# A nanobody against a HicA family toxin

The surface we want to cover spans a helix, a stretch of strand and the neighbouring loops, with hydrophobic side chains lying among charged ones. It belongs to an addiction module toxin of the HicA family, from unclassified Candidatus Rokubacteria.

Here is the target: MTPRVPALKPQKVIRTFQNAGYILDHIEGSHYFFTHLRNPAIHFSVPHHSGEMKRSTLAKILKRAKLTLEEFLRHDP

And here is our starting nanobody: EVQLVESGGGLVRAGGSLRLSCAASLRSPSLGIRVMGWFRQDPGKEREFVAAIGWSRGITSYPDSVKGRFTISKDNARNAVYLQMNNLKPEDTAVYYCAVIVTNRLTREKESYWGQGTQVTVSS

The predicted pose of the binder on its target:
């Protein structure tokens, strides 16, 4: 049984992607844009708004990153 | 086409320091560097991300395993990046690969290129 993640603040999401080998390419407005050196076609942004990120938003980001939730959570600090 | 030349690896005792260098040669004026960085790999394992720097604004990225110990920097004039590795641990032993993402301004396509790797060995 996978425990429900109770809170996902944008800073933690960003840190987790960096641990997973995604590279912060640039920041534009409130969005942090990521790529991957092994697959530069991967491109996605993480919104950095106050408060917790919705699980549906994270799911869309993970799809663009080509990363499963299980793989993502392995890199949670 | 892009050619990467790495240097600076070697043998060092735990707690020591090394500085890796990587220079990129771009064969076409339409190519621009977008990101340069380093990965490392132990035999039989997948490559692990180590550090990257954005070419325009110098935004750096590190995983927790090296944060505070490793520092990436760049020299835009030489198309080069450097990795200062401090407080080295035996767990840092690996082949370190330089990598680059370039953009072709004419086609807008992005491509990645990798160096041959340089060995870093940290003895206890």
């Amino acid at each position: 049984m996978t425990p429900r993640v109770p809170a996902l603040k944008p800073q933690k999401v960003i840190r987790t992607f960096q641990n997973a080998g995604y590279i912060l390419d640039h920041i534009e407005g409130s969005h942090y844009f990521f790529t991957h050196l092994r697959n530069p076609a991967i491109h996605f942004s993480v919104p950095h708004h106050s408060g917790e990120m919705k699980r549906s938003t994270l799911a869309k980001i993970l799809k663009r990153a080509k990363l499963t939730l299980e793989e993502f959570l392995r890199h949670d600090p | 086409e892009v050619q990467l030349v790495e240097s600076g690896g070697g043998l060092v005792r735990a707690g020591g320091s090394l500085r890796l260098s990587c220079a990129a040669s771009l064969r076409s004026p339409s190519l621009g560097i977008r990101v340069m960085g380093w990965f490392r790999q132990d035999p039989g394992k997948e490559r692990e991300f180590v550090a990257a720097i954005g070419w325009s604004r110098g935004i750096t990225s590190y995983p927790d395993s090296v944060k505070g110990r490793f520092t990436i920097s760049k020299d835009n004039a030489r198309n080069a990046v450097y990795l200062q590795m401090n407080n080295l641990k035996p767990e840092d032993t690996a082949v370190y690969y330089c990598a680059v993402i370039v953009t072709n301004r004419l086609t807008r396509e992005k491509e990645s290129y990798w160096g041959q790797g340089t060995q870093v060995t940290v003895s206890s």

Every structure and every effect on binding here comes from a computational prediction, with nothing measured. Residues are numbered sequentially along each chain, without an antibody numbering scheme. Each candidate makes one or two swaps in the running best, which begins as the starting nanobody.

## CDR2 and the target's strand

We begin with the binder's Ala52 to Asp, in CDR2, and Val100 to Phe, in CDR3. Ala52 rests against target Ile23, while Val100 only grazes target Leu37. Predicted binding goes down sharply, and we keep the starting design. No reliable bound arrangement emerges. A charge against hydrophobic Ile23 could be costly, but so could the added ring.

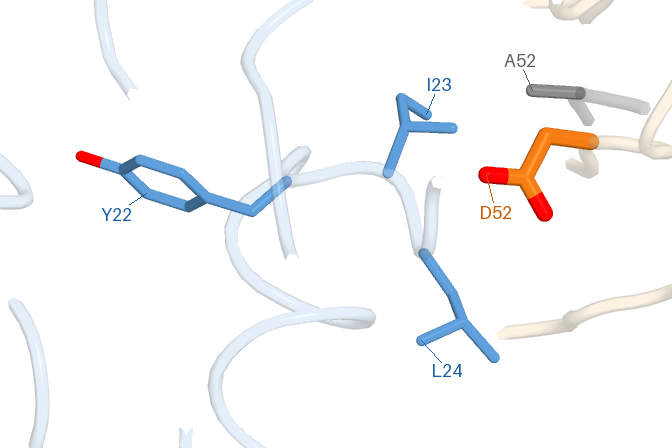
Ala52 to Asp beside target Tyr22, Ile23 and Leu24, with the old side chain gray, the new one orange and target residues blue. Here and below, any dashes link polar atoms that lie close in one sampled model; the text counts only contacts that most of the models share.

The next candidate pairs Gly37 to Trp, in CDR1, with Ser61 to Gln, in CDR2. The binder's Gly37 scarcely reaches target Leu37; Ser61 touches target Ile23 and hydrogen bonds to the backbone of target Leu24. The prediction flags a possible affinity loss, so neither swap stays. The binder's placement is now uncertain, and either larger side chain may lack room.

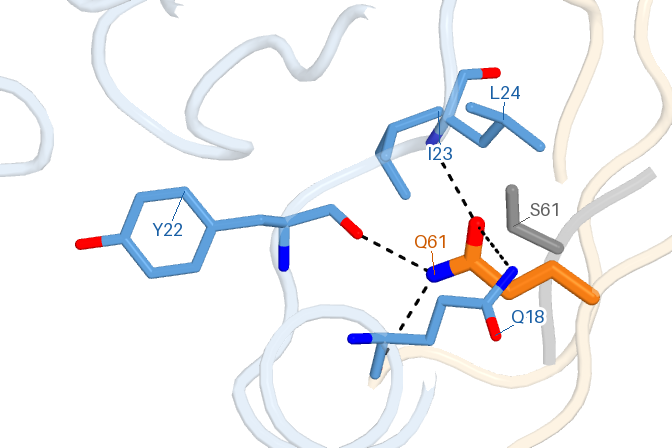
Ser61 to Gln, with target Gln18, Ile23 and Leu24.

Now take Ile59 to Glu, in CDR2, and Ile101 to Leu, in CDR3. Ile59 lies against target Leu24 and His26, and Ile101 against target Leu37 and Pro40. The pair makes predicted binding stronger, and this becomes the running best. Glu59 keeps both neighbours and adds target Ile27, hydrogen bonding to its backbone, while Leu101 sits on target Thr35 and Pro40. The new bond or leucine's different branching could be responsible.

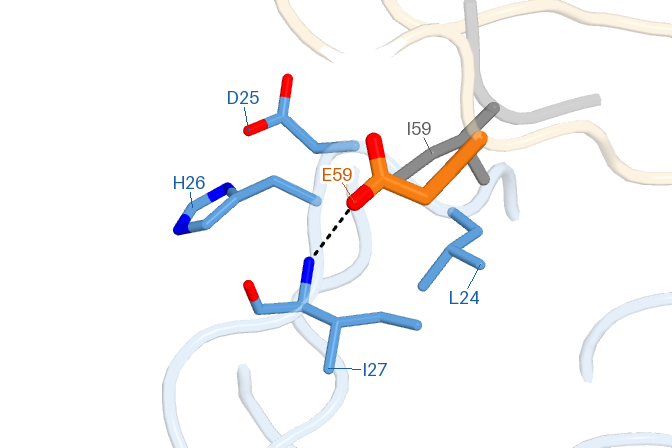
Ile59 to Glu, with target Leu24, His26 and Ile27.

## Around the target's Asp25

Here we swap Arg34 to Lys, in CDR1, and Ser112 to Arg, in CDR3. Arg34 forms a salt bridge with target Asp25; Ser112 touches target Leu37 and hydrogen bonds to its backbone. Per the model, binding moves steeply downward from the running best, and both swaps are dropped. Lys34 keeps the salt bridge, but Arg112 bonds to the backbone of target Arg38 instead, and CDR2 loses contacts with target His26 and Ile27. The long arginine may disturb the fit, though lysine could share the blame.

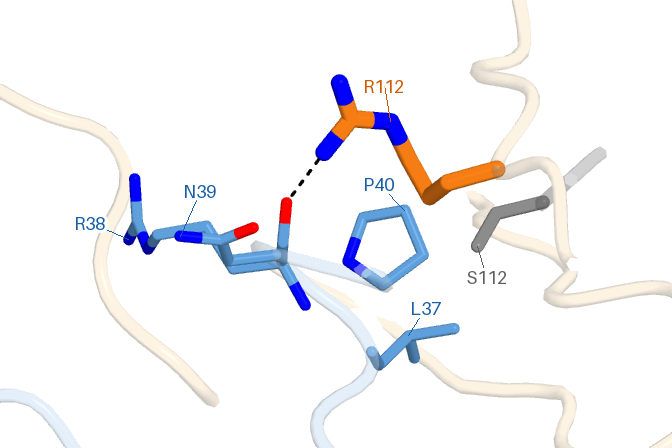
Ser112 to Arg, with target Leu37, Arg38 and Pro40.

Consider Gly54 to Ala, in CDR2, where the glycine just brushes target Leu24 and Asp25. After this swap, predicted affinity is higher, and we carry it forward. The new methyl group rests on Asp25. It plausibly fills a small gap, and alanine may also steady the loop.

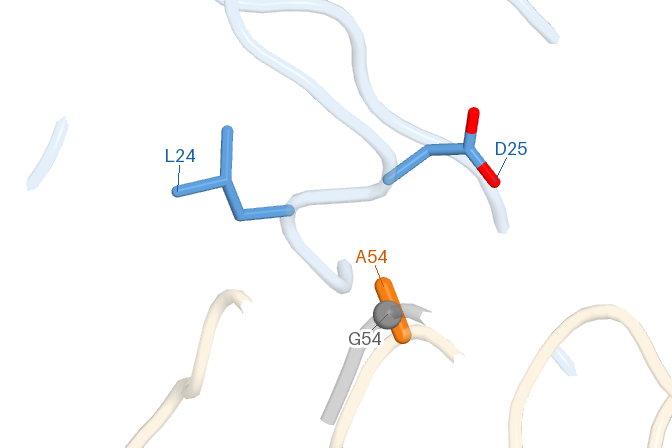
Gly54 to Ala, with target Leu24 and Asp25.

In CDR1, the binder's Val35 leans on target Ile23, and we try Val35 to His. What this produces in the model is much weaker binding, so valine stays. His35 keeps Ile23, reaches target Thr35 and hydrogen bonds to target Asp25, but the binder's Ala54 loses its contact with Asp25. Extra contacts need not help: a polar ring may be costly to bury here, or may crowd its neighbours.

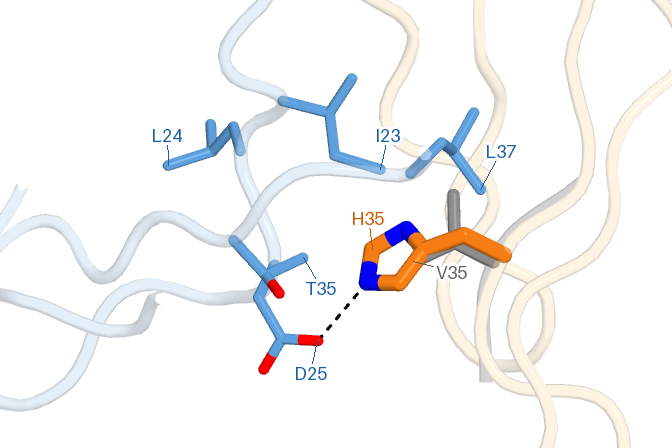
Val35 to His, with target Ile23, Asp25 and Thr35.

## CDR3 and the target's loop at Leu37 and Pro40

We turn to Ala99 to Gly, in CDR3, where the alanine touches target Leu37. Predicted binding stays about where it was, and the running best keeps alanine. Gly99 hardly reaches Leu37, but the binder's framework Trp114 now meets it, perhaps making up for the missing methyl group.

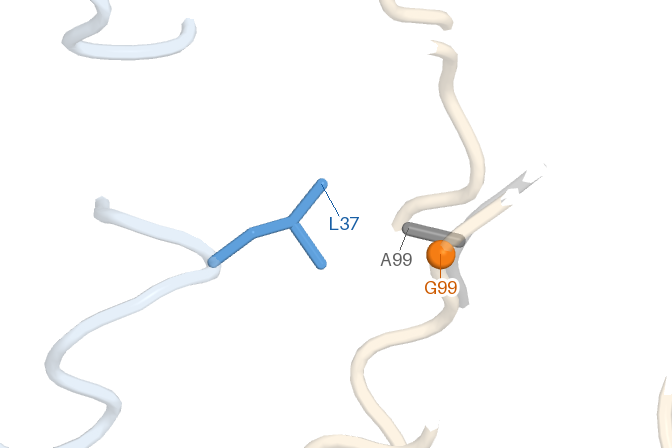
Ala99 to Gly, with target Leu37.

Next comes Leu101 to Tyr, replacing a side chain that sits on target Thr35 and Pro40. The model flags a possible large loss of affinity, and we keep leucine. Tyr101 holds on to Pro40 alone, and the whole binder shifts, with CDR2 losing contacts at target Ile23, Leu24 and Asp25. The ring seems too bulky to fit while the rest of the interface stays seated.

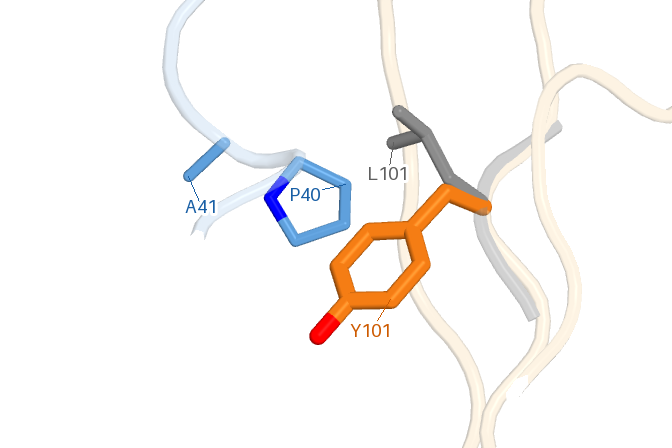
Leu101 to Tyr near target Pro40 and Ala41, with the old binder laid onto the new pose.

This candidate combines Leu101 to Phe with Ser112 to Thr. The leucine contacts target Thr35 and Pro40, and the serine bonds to the backbone of target Leu37. Together the swaps make predicted binding much weaker, and the pair is set aside. Phe101 keeps leucine's partners and adds Leu37, and Thr112 preserves the hydrogen bond. Yet the binder's Ala54 and Ala99 lose their packing on the target. By analogy with tyrosine, the ring is the likelier culprit.

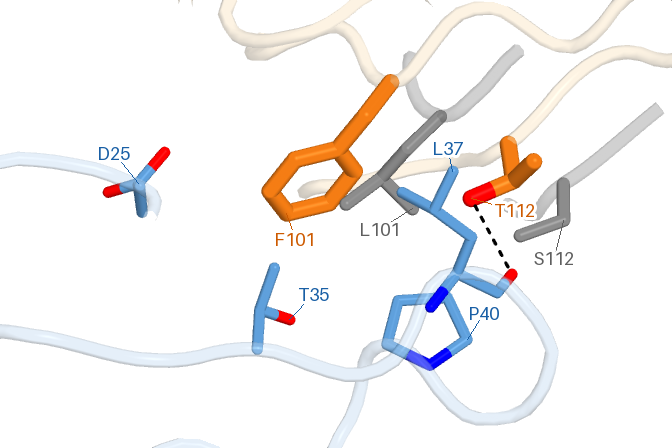
Leu101 to Phe and Ser112 to Thr, with target Thr35, Leu37 and Pro40.

What about Lys110 to Gly? This CDR3 lysine makes only glancing contact with target Pro40. Per the model, binding moves downward, so lysine stays. Glycine's contact is just as faint, so the contacts do not explain the result. A more flexible loop is one possibility.

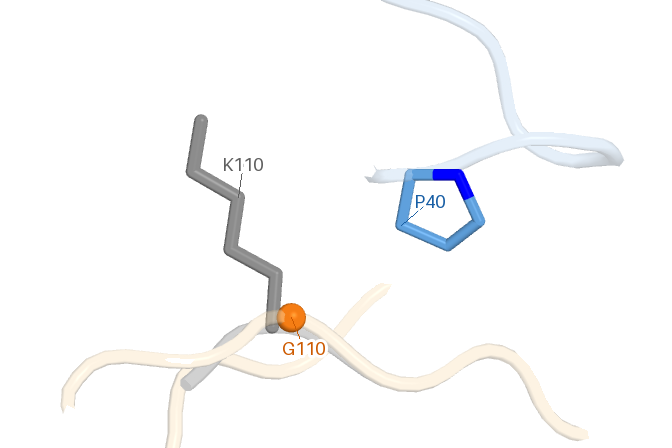
Lys110 to Gly, with target Pro40.

## Across the target's strand and loop

Now we pair Val35 to Ile with Ser112 to Thr. Val35 touches target Ile23, while Ser112 lies against target Leu37 and bonds to its backbone. After these swaps, computed affinity is higher, and both join the running best. Ile35 spans target Ile23, Asp25 and Leu37, Thr112 keeps serine's contacts, and the binder's Leu101 trades target Thr35 for Leu37. Isoleucine's longer hydrophobic reach is an attractive explanation, but neither swap is tested alone.

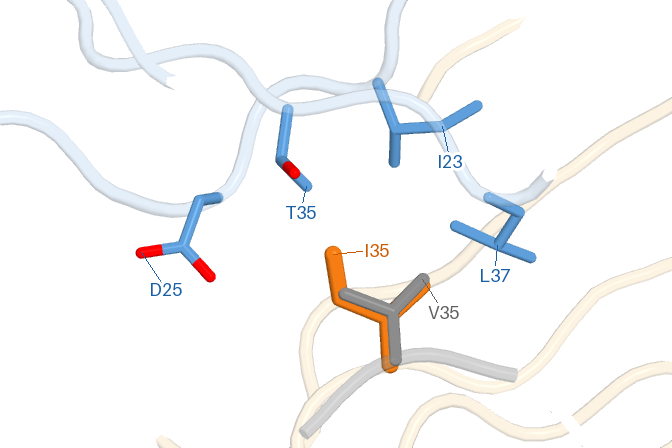
Val35 to Ile, with target Ile23, Asp25 and Leu37.

The following candidate carries Arg34 to Lys and Leu101 to His. Arg34 pairs with target Asp25, and Leu101 covers target Leu37 and Pro40. What the swaps produce is far weaker predicted binding, and neither is kept. His101 retains both neighbours, but Lys34 almost lets go of Asp25, and the binder's Ile35 loses it too. The broken salt bridge, a polar ring on a hydrophobic patch, or both could account for this.

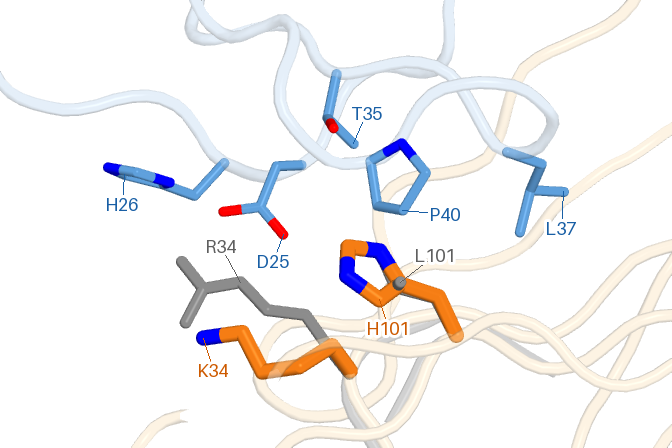
Leu101 to His and Arg34 to Lys, with target Asp25, Leu37 and Pro40.

Now Arg34 to Lys comes with Ala52 to Val, changing the binder residues that meet target Asp25 and Ile23 respectively. Predicted binding goes down a long way, and the running best stands. The model cannot place this candidate with confidence. Valine may overfill the space at Ile23, and lysine may hold Asp25 less securely.

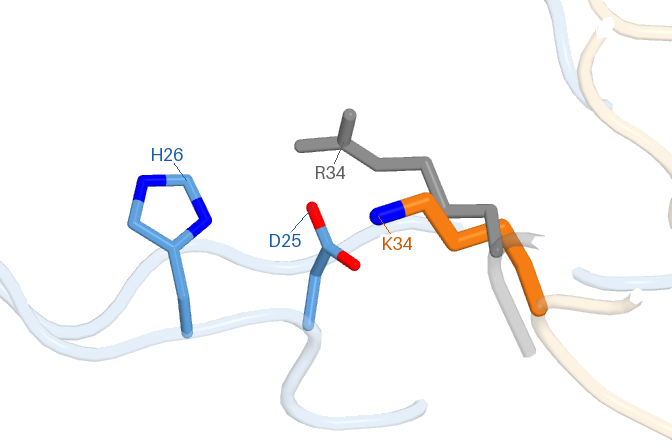
Arg34 to Lys, with target Asp25 and His26.

Within CDR3, we try Leu101 to Tyr alongside Asn104 to Asp. Leu101 rests on target Leu37 and Pro40; Asn104 has no consistent partner on the target. The prediction flags a possible large affinity loss, and both swaps are dropped. Tyr101 adds target Thr35 and Asp104 remains unengaged, while the binder's Ala54 again parts from target Asp25. That echoes tyrosine on its own and suggests crowding, although the new charge may contribute.

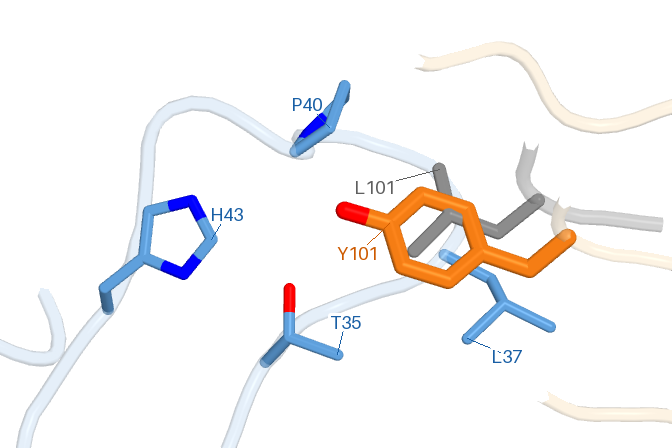
Leu101 to Tyr, with target Thr35, Leu37 and Pro40.

Next is Arg34 to Tyr, a single swap at the salt bridge with target Asp25. It makes modelled binding weaker, so arginine stays. Tyr34 lies against Asp25 and hydrogen bonds to it, while the binder's Ile35 and Thr112 lose some packing. A neutral hydrogen bond apparently does not replace the charge pair.

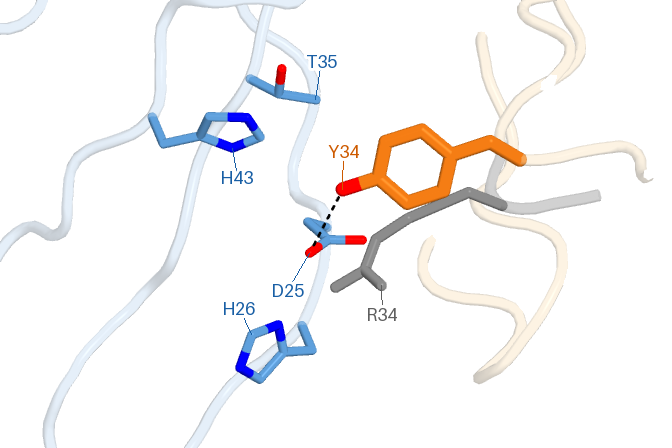
Arg34 to Tyr, with target Asp25, His26 and Thr35.

Back in CDR3, take Ala99 to Tyr with Leu101 to Pro. Ala99 now only skims target Leu37, while Leu101 covers target Leu37 and Pro40. Per the model, binding moves far downward, leaving the running best unchanged. There is no dependable complex to inspect. Tyrosine may be too large, or proline may distort the backbone.

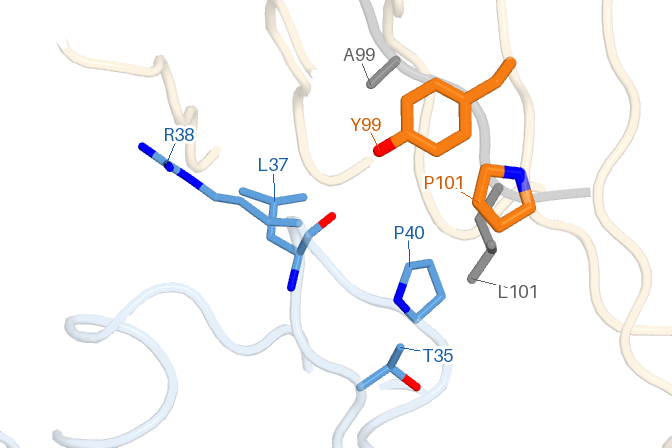
Leu101 to Pro and Ala99 to Tyr, with target Leu37, Arg38 and Pro40.

Then we have Thr60 to Gly, in CDR2, with Thr112 to Ser. Thr60 lightly touches target Gln18 and Leu24; Thr112 rests on target Leu37 and bonds to its backbone. After these swaps, expected affinity is much lower, and both threonines stay. Ser112 keeps the bond but not the packing. Gly60 has no stable target contact, and its neighbours Glu59 and Ser61 lose their holds on target Leu24. Glycine may loosen this part of CDR2, though we cannot separate the two swaps.

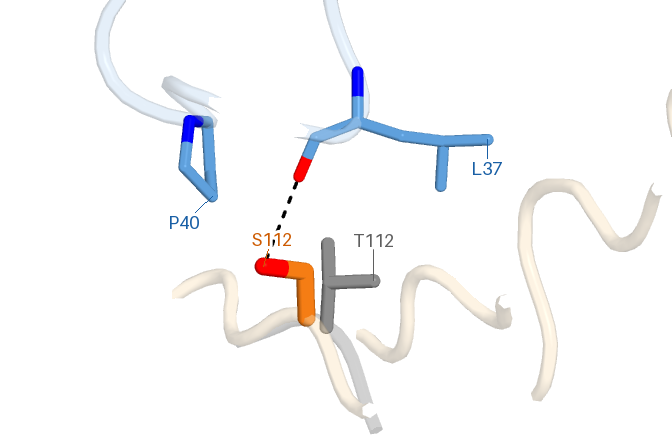
Thr112 to Ser, with target Leu37 and Pro40.

## The whole interface

The best design overall carries Val35 to Ile, Gly54 to Ala, Ile59 to Glu, Ile101 to Leu and Ser112 to Thr. Its predicted binding is far better than the starting nanobody's, and its interface is modelled with confidence.

Here is its sequence: EVQLVESGGGLVRAGGSLRLSCAASLRSPSLGIRIMGWFRQDPGKEREFVAAIAWSRGETSYPDSVKGRFTISKDNARNAVYLQMNNLKPEDTAVYYCAVLVTNRLTREKETYWGQGTQVTVSS

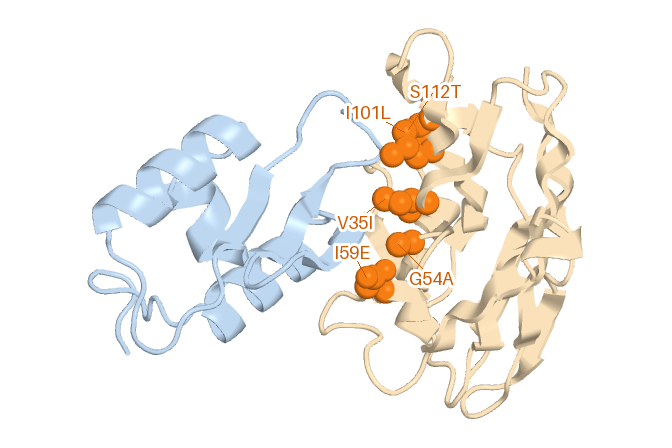
The final complex, with the target pale blue, the binder pale orange and side chains that differ from the start as orange spheres.

So what does this target want? Over its Ile23, Leu37 and Pro40, the predictions favor medium-sized aliphatic side chains, here the binder's Ile35 and Leu101. At target Asp25, they favor the positive charge of Arg34 and the small methyl group of Ala54, each supported by a single swap.

Around that centre, the favored design has polar residues bonding to the target's backbone: binder Arg57 to Ile27, Ser61 to Leu24, and Thr112 to Leu37. The binder's Glu59 ends up simply resting on target Leu24, so its own contribution is uncertain. The framework takes part too, although no swap tests it. Its aromatic Phe39, Phe49 and Trp114 cover target Leu37, Ile23 and Arg38, and its acidic Glu46 and Asp64 pair with target Arg38 and Arg15.

The predictions argue against aromatic rings at binder position 101, histidine at 35, tyrosine at 34 and glycine at 110. More tentatively, since the evidence comes from paired swaps, they disfavor lysine at 34, glycine at 60, proline at 101, arginine at 112, and larger side chains at 37, 52, 61, 99 and 100. On this surface they favor small adjustments of shape that keep the binder seated on the target's strand and loop together.